Residue replacements in a minibinder against a Pleosporales Tat pathway signal sequence protein

The binder covers a surface of helices and loops where aromatic and aliphatic side chains lie among charged and polar ones. This surface belongs to a Pleosporales protein annotated as Tat pathway signal sequence. All structures are computed, and every verdict on binding comes from a predicted interface rather than a measurement.

Target sequence: MFFLAGRSSPKRCPETWFPSIGEHAPIDAVRFHGNLEYASPFKGPPSQEVDEAWDRIAPLGVISISEEAYGGLNASKHAVKVPPEAGTGYMAVFEGIHLVHCVRSLWETTYPTYYTAQHTMSIQNPAEWHAHLDHCADILRQKLMCDADAHLITYNWIKNHYAPKPNFNVQHQCRNYERLLDITAKQKIDGGKFENGWILRPLDRPVVEFDQPPFESDADG

Starting binder, with 63 residues and three helices: SFEDMSDEEKAEYIAEKMLEVIEKMERGEASEEEMDALFDAVFYGPLNGKVMRRLNELMRERE

Predicted starting complex, target first:
Amino acid sequence: MFFLAGRSSPKRCPETWFPSIGEHAPIDAVRFHGNLEYASPFKGPPSQEVDEAWDRIAPLGVISISEEAYGGLNASKHAVKVPPEAGTGYMAVFEGIHLVHCVRSLWETTYPTYYTAQHTMSIQNPAEWHAHLDHCADILRQKLMCDADAHLITYNWIKNHYAPKPNFNVQHQCRNYERLLDITAKQKIDGGKFENGWILRPLDRPVVEFDQPPFESDADG
Amino acid sequence: SFEDMSDEEKAEYIAEKMLEVIEKMERGEASEEEMDALFDAVFYGPLNGKVMRRLNELMRERE
């Protein structure tokens, strides 16, 4: 609806993923809980309950997408397929879920006495640690600038404060994030190539490989 | 076998392996491959959140 009905968007970068999965995420009116003192299940101090809350909304959730869905993405022509022993289709993750994962990664750095594995990684391999977090911040910056949110934060007078205070409880029209989580759970790759937590390069067949992920979809390795 | 494990069992197995990598890193003994495997497991892999959470639990238990 947002990009399909009223905007006359260019066809070359459509939101074709939704047609490929057969549904649009509905848009709901949501008012943010923006007060600094709001007791969000995603705020510190961290705990098992907070960790579980983040786990629920920020799974990386690698899914298998069909050849048809892949063909509609204008993705690299050499995108990685699901290994034949684990299934069919192409490996993908919803960008929106990855962006929430990035928020979580940055937030956890503010609690190093609780997230001690992350703290150890930051000390013992700072170059790769900072490369990951710089990526998290930069991809969020790009997405936020791309969205160019024009909602307005207004101000209120607050008891015992001389200056106006921003009211972050702004109403938004939100897509259905829960639908993305549901699709991810249903299409998640499950299989034997994840033994070390990630799929490994096959040894029994050639692959097209790049020095780094290609910027252009038609690049050759 | 690993492929027959539940996601929770897989995450536990991976987290225990990654704890060994963390301990090697603390001693300056981790290889580049081991450090890459840790980062992939906790940030990029399909069980990353479960692995990271379990790894942090194991880290707290050793203290």

Each candidate is made from and compared with the reference, the best design so far.

The first candidate changes L to P at position 38 and Y to W at position 44, both in binder helix 2. Predicted affinity is about the same, and the start remains the reference. Proline keeps leucine's contact with target M121. Tryptophan preserves the hydrogen bond to target H132 and lies against H132 and W198, while binder M35 and D36 gain hydrogen bonds to target N125. Proline's usual cost in a helix may offset these gains.

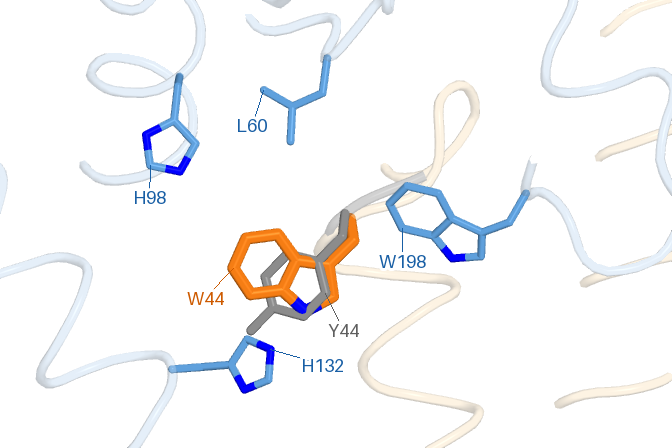
Y to W at position 44, with the old side chain gray, the new one orange, and target L60, H98, H132 and W198 blue. Only one of the repeated predictions is pictured each time, with dashes for its possible hydrogen bonds; a bond that most other predictions lack is treated as absent in the text.

In helix 3, replacing N with F at position 56 is computed to be unfavorable. The asparagine rests against target Y115 and hydrogen bonds to Q118 and the backbone of T116 and A117. Phenylalanine's side chain cannot make those bonds, a plausible cause, although the candidate cannot be placed reliably enough to read its contacts.

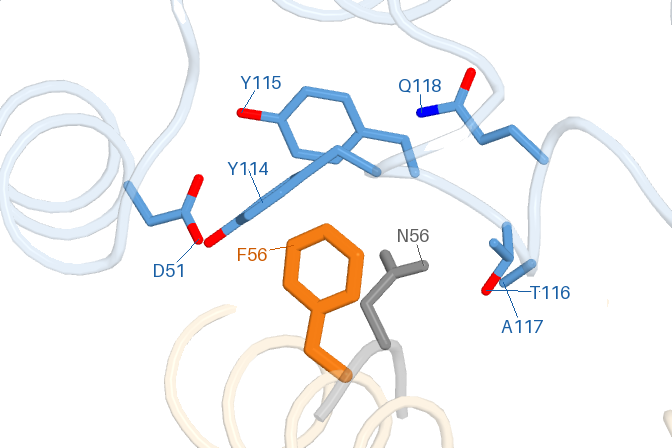
N to F at position 56, near target Y115, T116, A117 and Q118.

With F to Y at position 2 and F to M at position 39, predicted binding is essentially unchanged, and neither is kept. In the binder's opening loop, tyrosine trades target F194 and E195 for G192. In helix 2, methionine retains target E128 but gives up M121 and W129, while binder M52 picks up M121. The contacts do not make clear why these losses are tolerated.

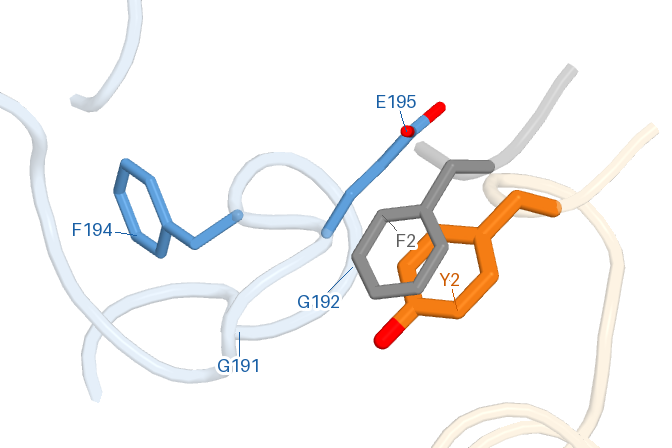
F to Y at position 2, with target G192, F194 and E195.

Changing E to R at position 63 leaves predicted affinity level, so the reference stands. The terminal glutamate has no stable partner, and arginine only grazes target T116. Reversing a charge this peripheral probably matters little.

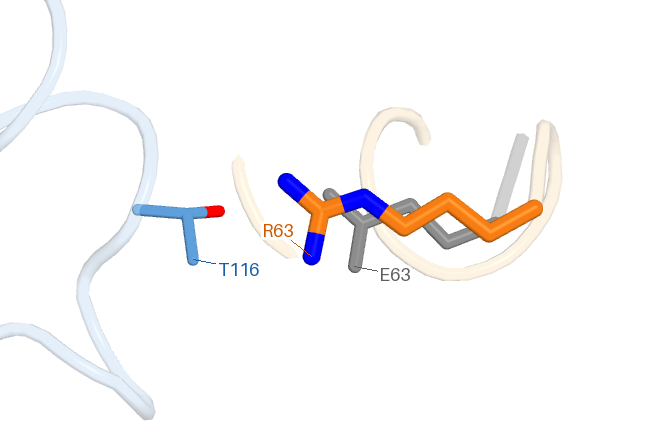
E to R at position 63, beside target T116.

Two replacements in helix 1, I to Y at position 14 and M to H at position 25, give a candidate predicted to bind worse. In the reference, I14 lies against target G197 and M25 against target Q124. Rigid, more polar rings may fit these sites poorly, but the new binding arrangement is uncertain and neither replacement is isolated.

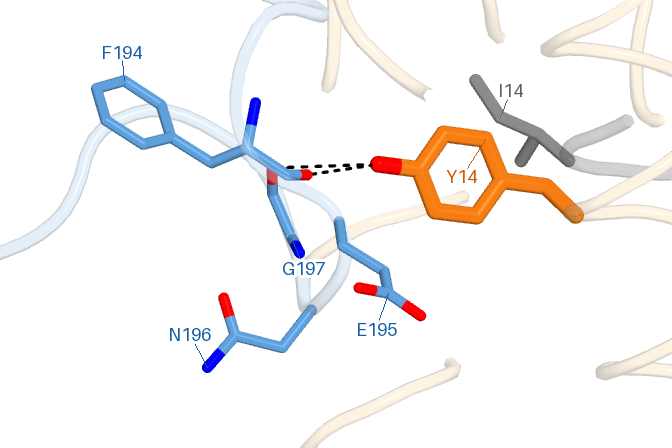
I to Y at position 14, with target F194, E195, N196 and G197.

The next candidate changes G to A at position 45, in the loop after helix 2. Predicted affinity increases greatly, and this becomes the reference. Glycine only skims target L60, G197 and W198, whereas alanine settles against W198. Its methyl group plausibly covers some of that aromatic surface and may also stiffen the loop. Elsewhere, binder E26 reaches target Q124, binder F43 exchanges target M121 for L133, and binder D7 loses its salt bridge to target K188.

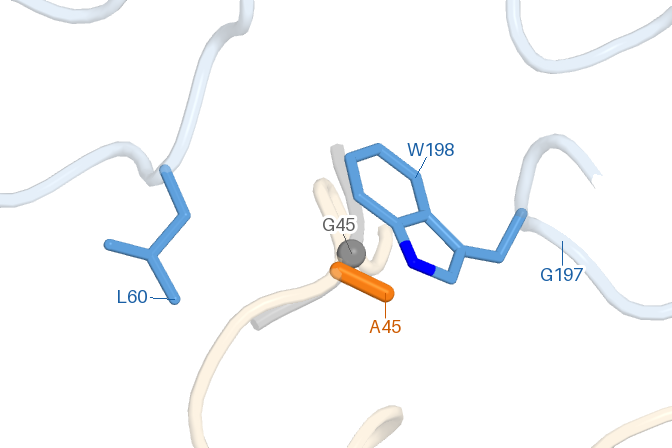
G to A at position 45, with target L60, G197 and W198.

Y to D at position 44 comes together with L to D at position 47. The candidate is predicted to bind more tightly, and both replacements carry forward. At the end of helix 2, D44 keeps only a faint version of tyrosine's contact with target H132. In the loop, L47 has no consistent partner, but D47 forms a salt bridge with target K188 and a hydrogen bond between its backbone and that of target P59. The charge pairing is a likely contributor, though the two replacements are not tested separately.

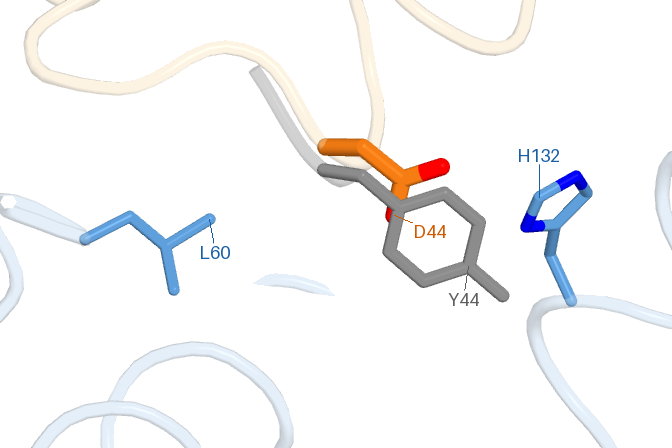
Y to D at position 44, near target L60 and H132.

After E to A at position 3 and V to A at position 42, predicted affinity is lower. Either residue at position 3 only brushes target K193. In helix 2, A42 still meets target M121, but with less nonpolar surface than valine offers. Binder F2 also loses target F194, and binder K10 and Y13 lose hydrogen bonds to target G192 and E195, so the cost could arise in either region.

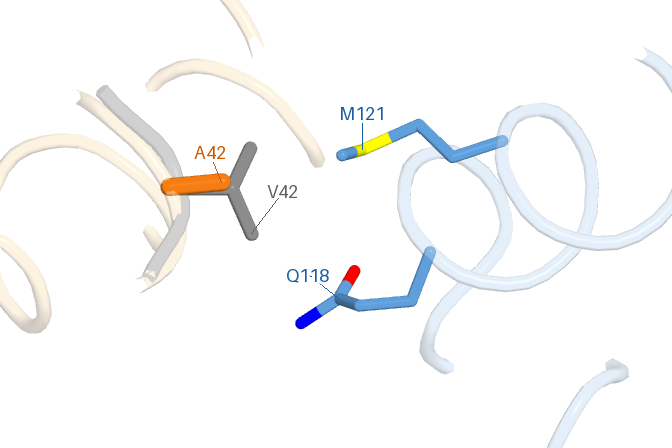
V to A at position 42, with target Q118 and M121.

Replacing F with K at position 43, in helix 2, is computed to be strongly unfavorable. Phenylalanine nestles among target W129, H132 and L133, with its backbone hydrogen bonded to H101. Lysine keeps that bond and the H132 contact but loses W129 and L133. Binder F2 and I22 also lose contacts. A flexible, charged chain appears to be a poor substitute for a ring in this largely hydrophobic pocket.

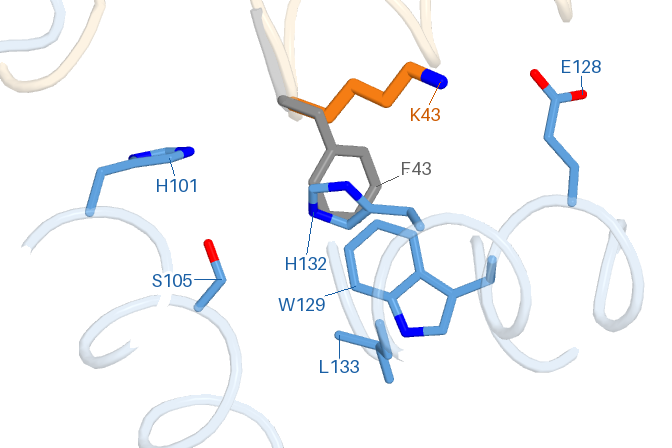
F to K at position 43, among target H101, W129, H132 and L133.

I to L at position 14 makes no appreciable difference to predicted affinity and is not retained. In this reference the isoleucine has only glancing contact with target N196, as does the leucine. Exchanging similar aliphatic side chains here seems to leave the interface undisturbed.

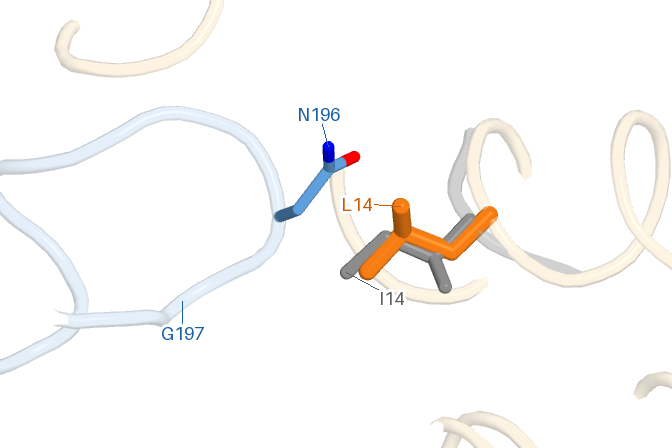
I to L at position 14, near target N196 and G197.

In helix 3, L to Q at position 55 is paired with R to Y at position 60. Predicted affinity decreases sharply. In the reference, leucine covers target A117, and arginine lies along target Y114 and hydrogen bonds to its backbone. Glutamine may suit the alanine's methyl group poorly, and tyrosine may miss the backbone bond, but the model gives no dependable placement to check either idea.

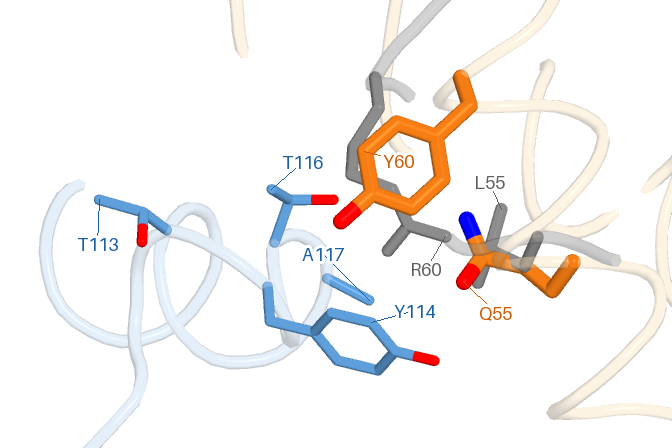
L to Q at position 55 and R to Y at position 60, with target T113, Y114, T116 and A117.

A candidate with M to Q at position 35 and D to S at position 36 is predicted to bind better and becomes the reference. Both sit in helix 2. Methionine hardly reaches target N125, while glutamine's amide hydrogen bonds to it. Aspartate holds a negative charge close to target E128, which the neutral serine only brushes. The new bond, relief of repulsion, or both could account for the gain.

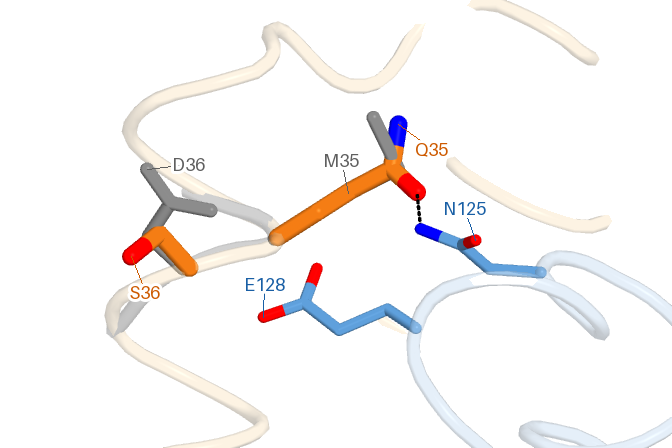
M to Q at position 35 and D to S at position 36, with target N125 and E128.

Combining F to M at position 43 with G to P at position 49 gives much lower predicted affinity. Methionine touches target M121, W129 and H132 but loses L133, and its backbone hydrogen bond moves from H101 to H132. Proline, in helix 3, presses against target D55, which glycine scarcely meets. Binder I22 and E26 lose contact with target T120, suggesting a shift in how the binder sits that either replacement could cause.

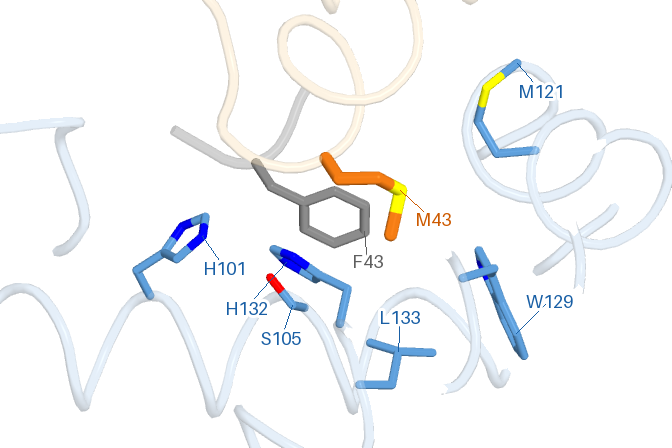
F to M at position 43, among target H101, M121, W129, H132 and L133.

With F to L at position 43 and D to A at position 47, the binder is predicted to bind far more weakly. Leucine keeps all of phenylalanine's partners, although it may fill the pocket less fully. Alanine loses the salt bridge to target K188 and the backbone bond to P59, and a new hydrogen bond from binder D44 to target H132 does not make up the difference. This fits a role for D47 without separating it from the loss of the ring.

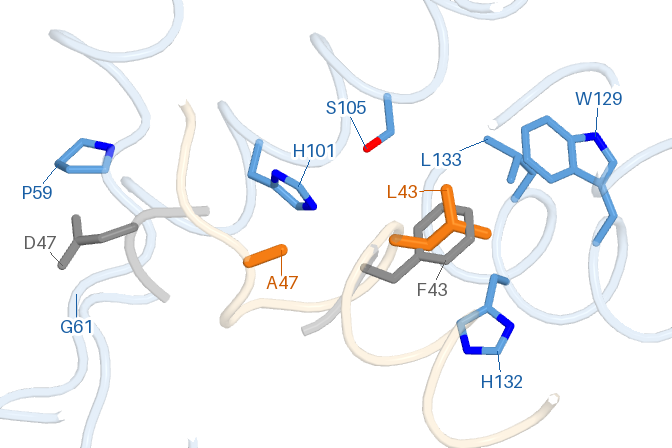
F to L at position 43 and D to A at position 47, with target P59, H101, W129, H132 and L133.

Next come F to Y at position 43 and L to I at position 55, a pair computed to be highly unfavorable. Tyrosine contacts target M121 and H132 and loses W129 and L133, perhaps because the pocket accommodates its hydroxyl poorly. Isoleucine, branched closer to the backbone than leucine, nearly loses target A117. The backbone bond between binder D47 and target P59 also disappears.

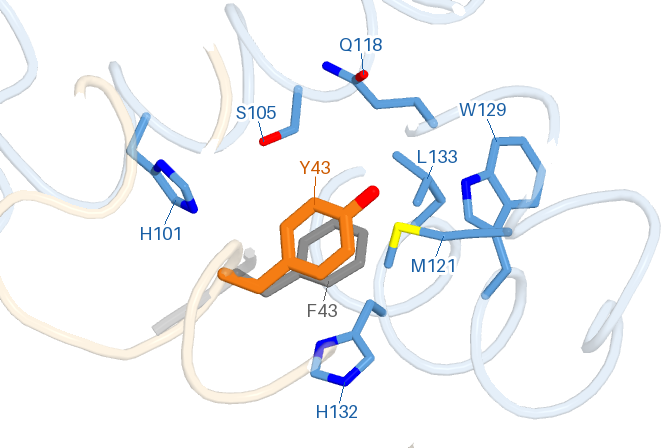
F to Y at position 43, with target M121, W129, H132 and L133.

For N to H at position 56 with M to L at position 59, predicted affinity decreases steeply. Histidine still hydrogen bonds to the backbone of target T116 and A117 but lacks asparagine's bond to Q118. Leucine keeps target T116 and A117 but misses T120, which the longer methionine reaches. These modest losses only partly explain so large an effect.

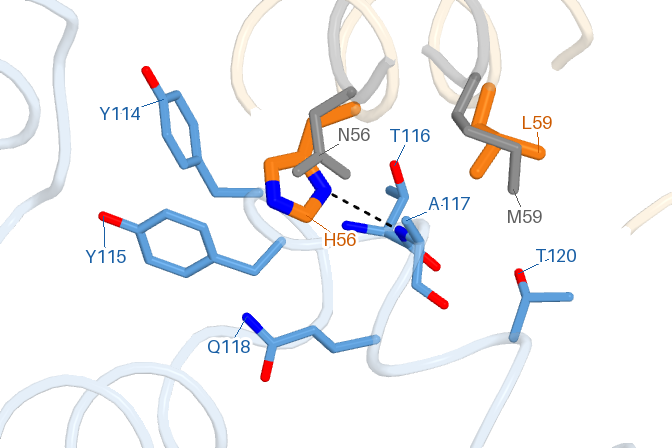
N to H at position 56 and M to L at position 59, with target T116, A117, Q118 and T120.

Replacing K with F at position 10 and F with D at position 43 yields a candidate predicted to bind much worse. In helix 1, F10 lies against target G192 and K193, giving up lysine's hydrogen bond to the G192 backbone. D43 hydrogen bonds to target H101 and touches H132, but loses W129 and L133. A charge in this pocket is a likely cost, and a new salt bridge from binder D7 to target K193 does not rescue the pair.

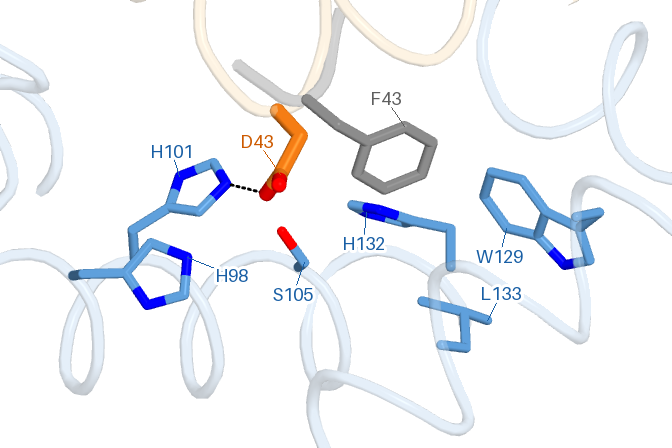
F to D at position 43, among target H101, W129, H132 and L133.

With D to L at position 47 and R to Y at position 60, predicted affinity is lower. Neither new residue finds a lasting partner. The binder's loop loses its links to target K188 and P59, and helix 3 loses its hold on target Y114. Either loss could contribute.

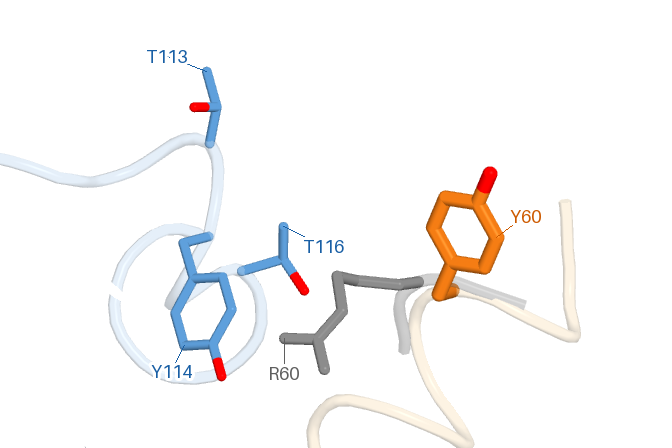
R to Y at position 60, near target T113, Y114 and T116.

The best design overall carries Q35, S36, D44, A45 and D47. It is predicted to bind far more tightly than the start, and its interface is modelled with confidence.

Final sequence: SFEDMSDEEKAEYIAEKMLEVIEKMERGEASEEEQSALFDAVFDAPDNGKVMRRLNELMRERE

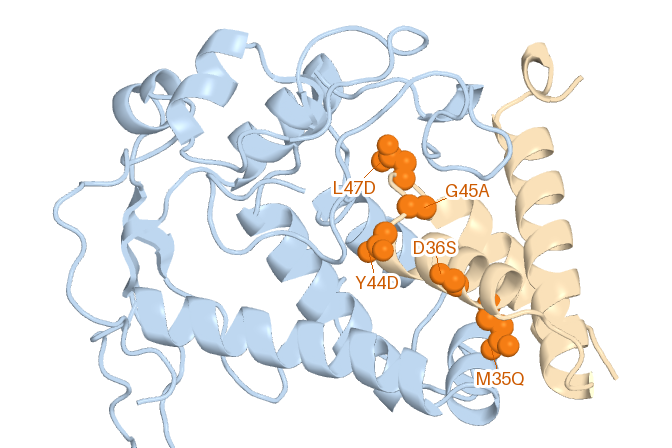
The whole final complex, with the target pale blue, the binder pale orange, and side chains that differ from the start as orange spheres.

The predictions favor phenylalanine at binder position 43, seated among target W129, H132 and L133, with nonpolar L38, F39 and V42 covering target M121 nearby. Every candidate that replaces F43 is predicted to bind far worse, although only lysine is tested alone. In the following loop, alanine at 45 against target W198 is the one gain traced to a single replacement. Paired replacements support aspartates at 44 and 47, the latter facing target K188, along with an amide at 35 for target N125 and a small neutral residue at 36 beside target E128.

Along helix 3, the predictions favor asparagine at 56 for its hydrogen bonds to target T116, A117 and Q118. On paired evidence, they also favor keeping nonpolar L55 and M59 over target A117, and R60 against target Y114. They argue against a charge in the pocket around binder position 43, a ring at 56 and, less directly, an acidic side chain next to target E128.